Fitting a nanobody to a nucleotidyltransferase

A surface that mixes exposed hydrophobic side chains with charged ones poses a chemical problem: a binder must cover the greasy patches without burying a charge that has no partner. Our site, on a nucleotidyltransferase from Amnibacterium, is such a surface, and the binder is a nanobody. All structures and binding changes here come from computation on predicted interfaces, not from measurement.

Target sequence: MAVAIGSPQDADLVTGSSGRPRLLRWHARTYRVTDAPTPLEDALASMTTHPLPVHGWRFQGTCTHDGETLVFDVVALGAGWRVLKTYA

Starting nanobody: EVQLVESGGGLVKPGGSLRLSCAASGFTVSNENLFWFRQAPGKEREFVSAILGPDVTYYADSVKGRFTISRDNAKNSLYLQMNSLRAEDTAVYYCVTHLFEGGRDNVYWGQGTLVTVSS

Predicted structure:
């Protein structure tokens, strides 16, 4: 298994029965997933005919407090999750 | 115009080292998804390494422990330090970026730099 190297995980991702993201806790904020999440490896797949060793998700999240809506790229890192990028 | 230009390839003996560089223009490399791929003669392109977002790195099993990917935001460049080189590392090495633009991923490839590992 390819092991990601970087800063510690910074997020908690709550998944449903299929393993799909439902809710993200990040930077003391809670975001409800408001689209159909895409596996991040699929979003990046156009470069190769073989799977990339990336395990993660791209999804839209809407903050439960103030309605801030962002697209998140997240990856599995150890037993937790790391937000790679956000997009407005 | 997005451009990626690789350099630093050459001929090296087994066990040697090389450092590949990729100069980016038309976008800023910081926090972007950046990749090294390689293609040996007669083979498909294969993943070598990635640096995703600010600092999350991945390596193919065949290069782990020998290759190190890094980025220099001030020089707007991506690097691959290759140590303990083997004949099977001989390939054209490509710098690649995925940029999320207009709601989709756009993939940009450099022209490649040739690495030959031979006695």

Numbering is sequential along each chain, not by an antibody scheme. The binder's Phe35, Phe37, Val107 and Trp109 gather around target Met47, while its Glu32, Asp55 and Asp105 form salt bridges with target Lys85, Arg82 and Arg58, respectively. Each design is made from, and compared with, the best so far, called the working design.

H98P, in CDR3, comes out ahead in the prediction and is carried forward. Proline keeps histidine's packing against target Leu44 and Met47 but gives up a hydrogen bond to the Leu44 backbone. Binder Phe35 and Asp55 gain packing on target Leu52 and Ser7, so the benefit may be indirect.

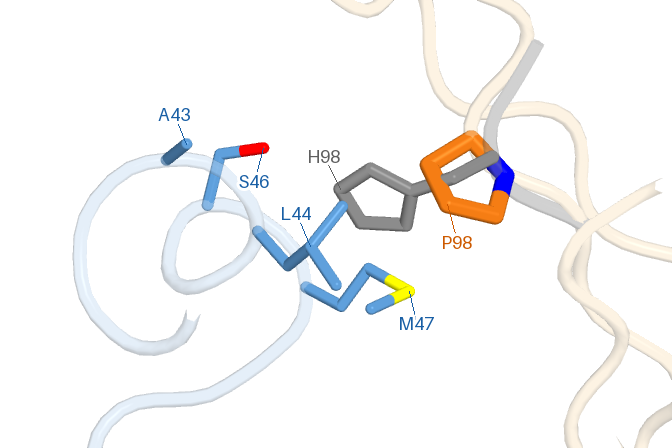
H98P beside target Leu44 and Met47, with the old side chain gray, the new one orange and target residues blue. These views use one predicted model apiece and draw its polar contacts as dashes; the description keeps to bonds found in a majority of the models.

With Y58Q + D105N, predicted affinity decreases. In CDR2, Tyr58 lies against target Ala2, Ala4, Pro53 and Val54, whereas glutamine only grazes the last two. Asn105 trades the salt bridge for hydrogen bonds to target Arg58 and the Ala43 backbone. Either loss could be responsible.

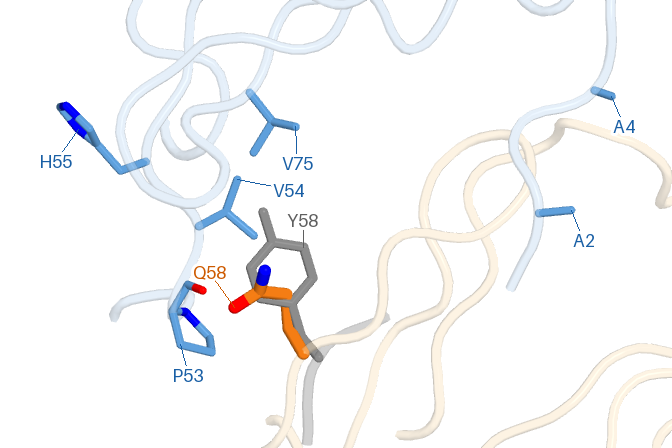
Y58Q near target Ala2, Ala4, Pro53 and Val54.

N33F + F100Y is predicted to bind more tightly and becomes the working design. Asn33 in CDR1 hardly reaches the target, but phenylalanine settles against its Leu40, Leu44, Asp73, Leu84 and Lys85. Tyr100 keeps the old ring's contacts with target Arg58 and Tyr87. Filling a leucine-rich space is the likelier benefit, though the replacements are not tested separately.

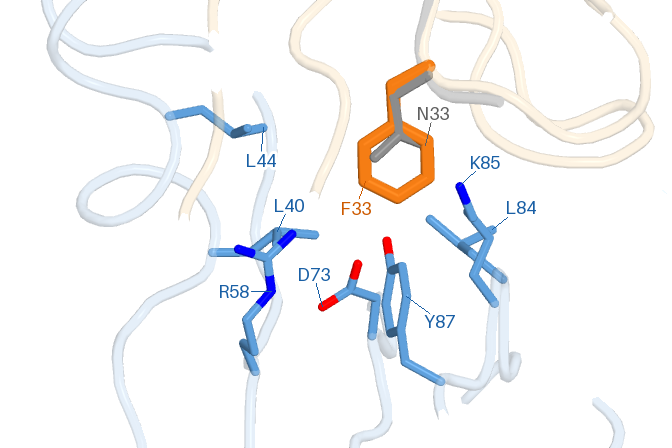
N33F among target Leu40, Leu44, Asp73, Leu84 and Lys85.

Y59T leaves predicted affinity about the same and is not kept. Both side chains merely brush target Ala2, so this CDR2 position seems to contribute little.

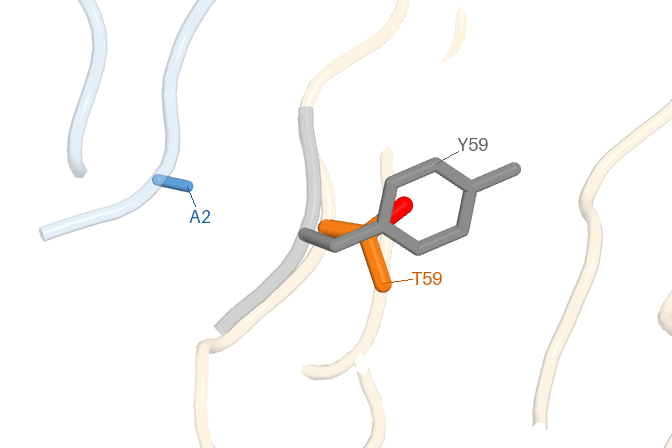
Y59T beside target Ala2.

The reversal P98H comes out about level in the prediction, so proline stays. Histidine packs against target Leu44 and Met47 too, and now hydrogen-bonds to the Ala43 backbone, while binder Phe33 loses target Leu40. Proline's earlier advantage apparently depends on its surroundings.

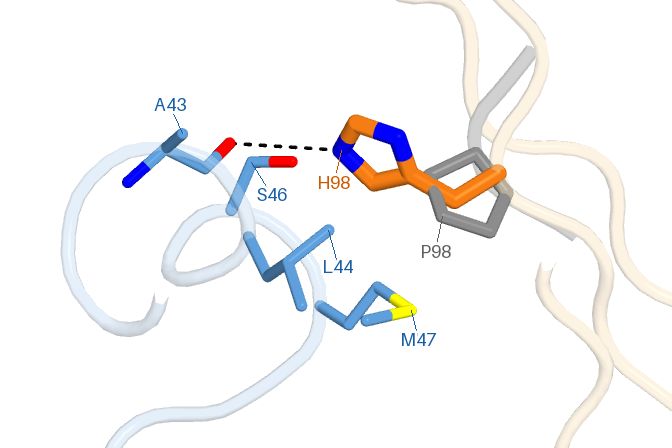
P98H beside target Ala43, Leu44 and Met47.

With P98H + L99R + N106Y, the modelled interface improves, and all three replacements join the working design. His98 again bonds to the target's Ala43 backbone. Since that change alone is neutral, the gain presumably involves Arg99 or Tyr106. Neither position touches the target steadily, before or after, so the contacts do not explain it.

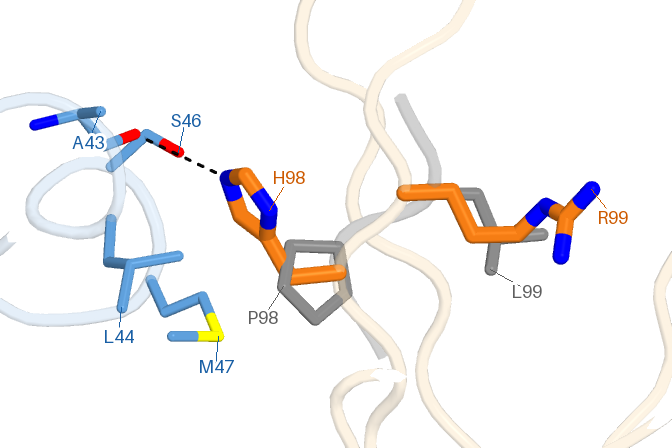
P98H and L99R, shown with target Ala43, Leu44 and Met47.

F33S + Y59H is computed to be unfavorable. Serine loses the ring's packing on target Leu44, Asp73 and Leu84, while His59 gives up only a glancing contact with target Ala2. The vacated space at position 33 is the more plausible cause.

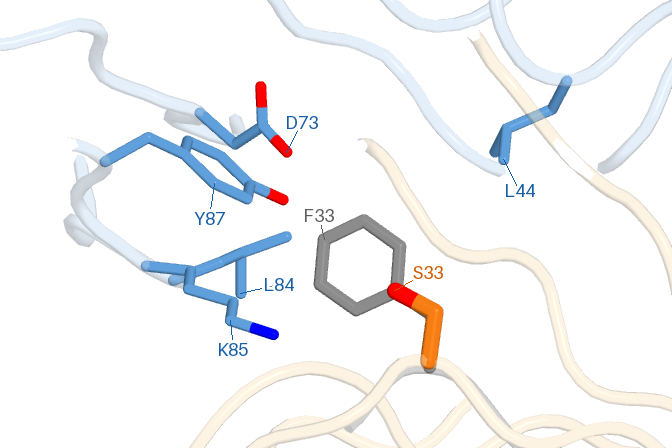
F33S near target Leu44, Asp73 and Leu84.

Y58W comes out behind in the prediction. Tryptophan keeps target Pro53 and Val54 and reaches Ala2 and Val75, but leaves Ala4. A larger ring touching more residues need not fit better, and this patch appears to suit the shape of tyrosine.

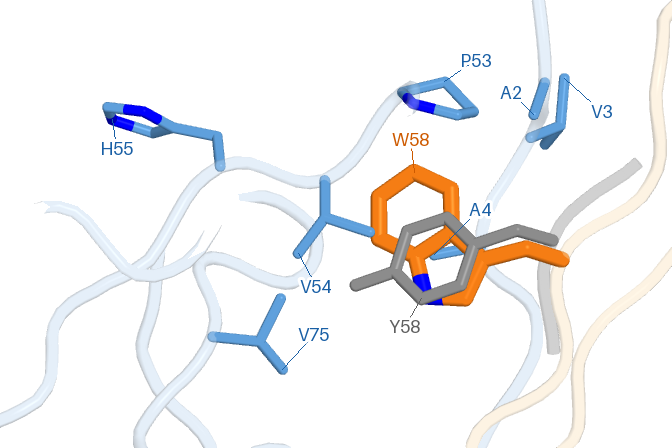
Y58W among target Ala2, Ala4, Pro53, Val54 and Val75.

H98R is predicted to bind more weakly. Arginine rests against target Ala43 but loses the backbone hydrogen bond and the packing on Leu44 and Met47. Histidine and proline both provide that packing, which suggests that a compact ring suits this helix better than a long, charged chain.

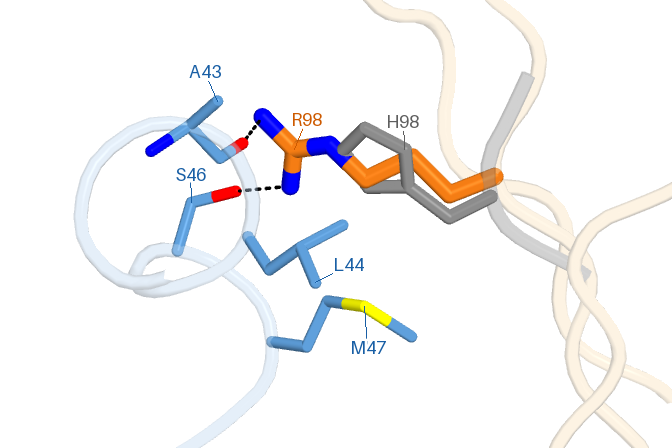
H98R beside target Ala43, Leu44 and Met47.

Under E32D + F35V + Y100N, the modelled interface deteriorates sharply. Asp32 preserves the salt bridge to target Lys85. Val35, however, touches target Leu52 instead of Met47, and Asn100 keeps target Tyr87 while losing Arg58 and Val71. Binder Glu44 also loses its hydrogen bonds to target Thr49 and His50. Removing two aromatic rings probably does much of the damage.

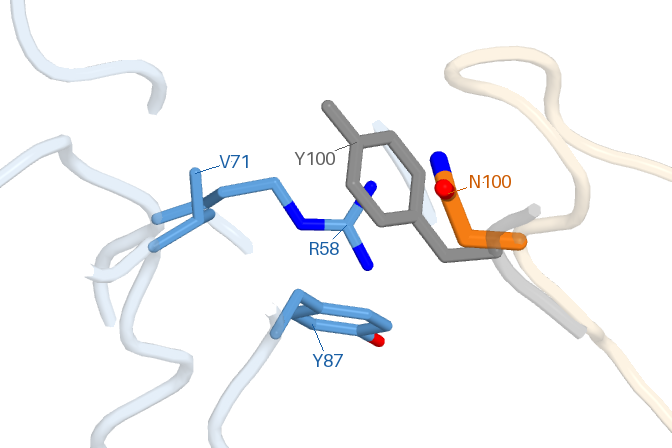
Y100N near target Arg58, Val71 and Tyr87.

Predicted affinity decreases for F33D + Y100F + D105N. Asp33 pairs with target Lys85, but binder Glu32 loses that same partner, and the new carboxylate sits close to target Asp73, where repulsion is likely. Phe100 lacks tyrosine's contact with target Val71, and Asn105 holds target Arg58 by a hydrogen bond without the charge pairing. Any of these could contribute.

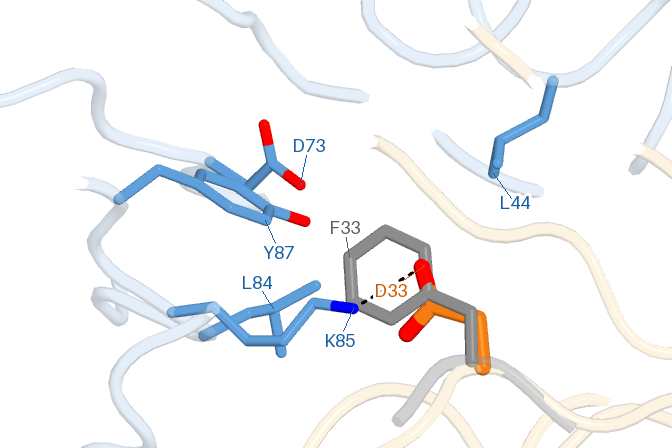
F33D near target Leu44, Asp73, Leu84 and Lys85.

Y58I + V96Y falls far behind in the prediction. Isoleucine touches the same target residues as Tyr58. Val96 only skims target Met47, whereas tyrosine meets Ser46 and bonds to the Leu44 backbone. Meanwhile binder Phe35 loses target Met47 and binder Phe37 loses target Thr48, so the added bulk may disturb the aromatic cluster.

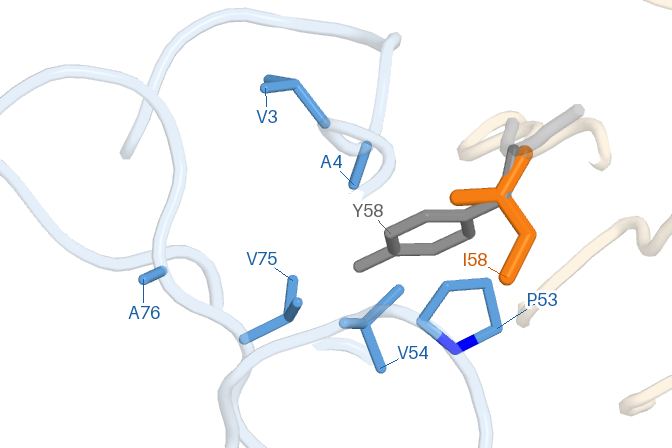
Y58I beside target Ala4, Pro53 and Val54.

P54Q + T57L + Y59L, all in CDR2, is computed to be strongly unfavorable. Beforehand, Pro54 rests on target Leu84 and Thr57 makes a backbone-to-backbone hydrogen bond with target Ile5. The variant cannot be placed reliably on the target, so there are no new contacts to explain the result.

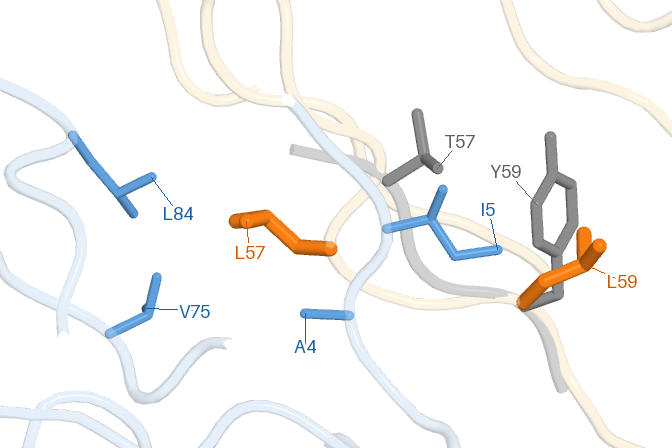
T57L and Y59L laid onto the working design's pose, with target Ala4, Ile5, Val75 and Leu84.

G53L + Y100Q + V107A is predicted to bind much more weakly. Gly53 scarcely meets target Leu84, while leucine reaches Lys85; Ala107 still touches target Met47, as valine does. Gln100 loses target Arg58 and Val71, echoing Asn100. The missing ring is again a suspect, although replacing glycine might also strain CDR2.

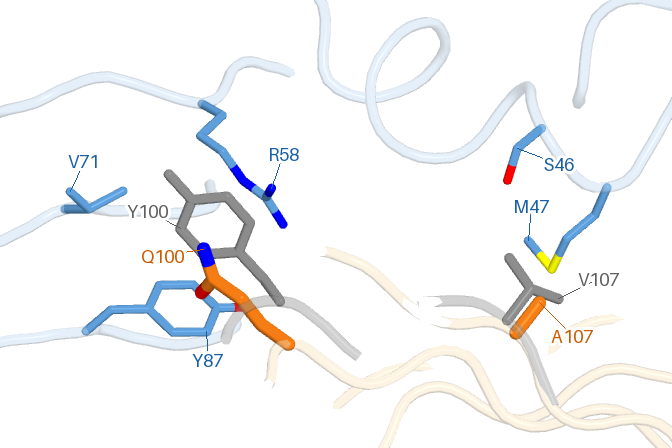
Y100Q and V107A with target Met47, Arg58, Val71 and Tyr87.

With L52I + Y58I + D105G, predicted affinity decreases steeply. Ile52 keeps target Leu84 but loses Val54, Ile58 retains tyrosine's partners, and Gly105 abandons the salt bridge to target Arg58. Binder His98 now bonds to that arginine and lets go of target Ala43 and Met47. The lost charge pair may thus unsettle its neighbors, but its share cannot be isolated.

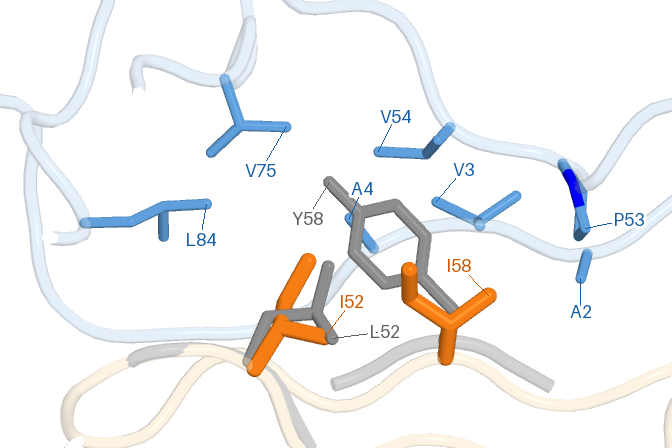
Y58I and L52I with target Ala4, Pro53, Val54 and Leu84.

P54I makes little difference to predicted binding and is not adopted. The side chain exchanges contact with target Leu84 for Gln9, which suggests that proline is not essential here.

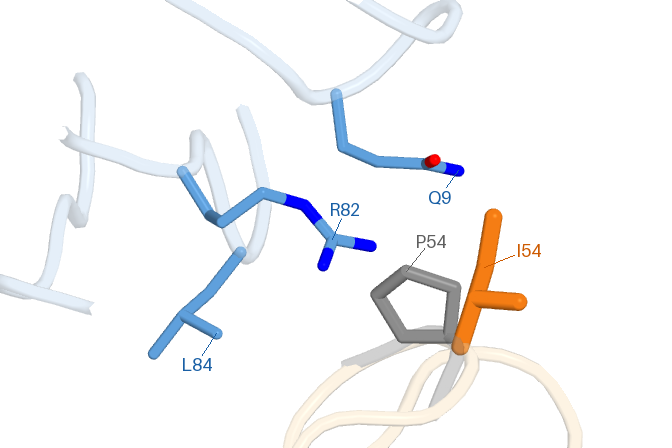
P54I near target Gln9, Arg82 and Leu84.

The best design overall is therefore N33F + L99R + F100Y + N106Y, with position 98 back at histidine. Its interface is modelled with confidence, and it is predicted to bind far more tightly than the start.

Final nanobody: EVQLVESGGGLVKPGGSLRLSCAASGFTVSNEFLFWFRQAPGKEREFVSAILGPDVTYYADSVKGRFTISRDNAKNSLYLQMNSLRAEDTAVYYCVTHRYEGGRDYVYWGQGTLVTVSS

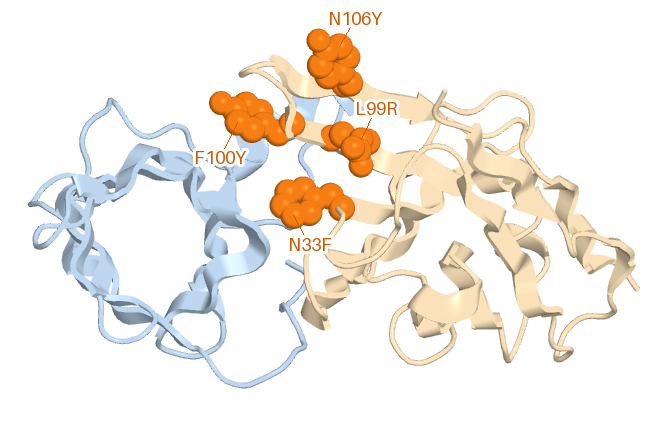
The final complex, with the target pale blue, the binder pale orange and side chains that differ from the start as orange spheres.

For this target, the predictions favor aromatic cover flanked by paired charges. On the binder, that means phenylalanine at 33 against target Leu44 and Leu84, tyrosine at 58 against target Pro53 and Val54, and an aromatic ring at 100 against target Arg58 and Tyr87. Target Met47 is best surrounded by the binder's Phe35, Phe37, Val107 and Trp109, with histidine or proline at 98. The favored designs also keep acidic residues at 32, 55 and 105 facing target Lys85, Arg82 and Arg58, and the backbone bond from binder Thr57 to target Ile5.

The predictions argue directly against tryptophan at binder position 58 and arginine at 98. Less certainly, because the evidence comes from combined replacements, they disfavor a small or acidic residue at 33, bulk at 96, loss of the charge at 105, and loss of the rings at 35, 58 and 100.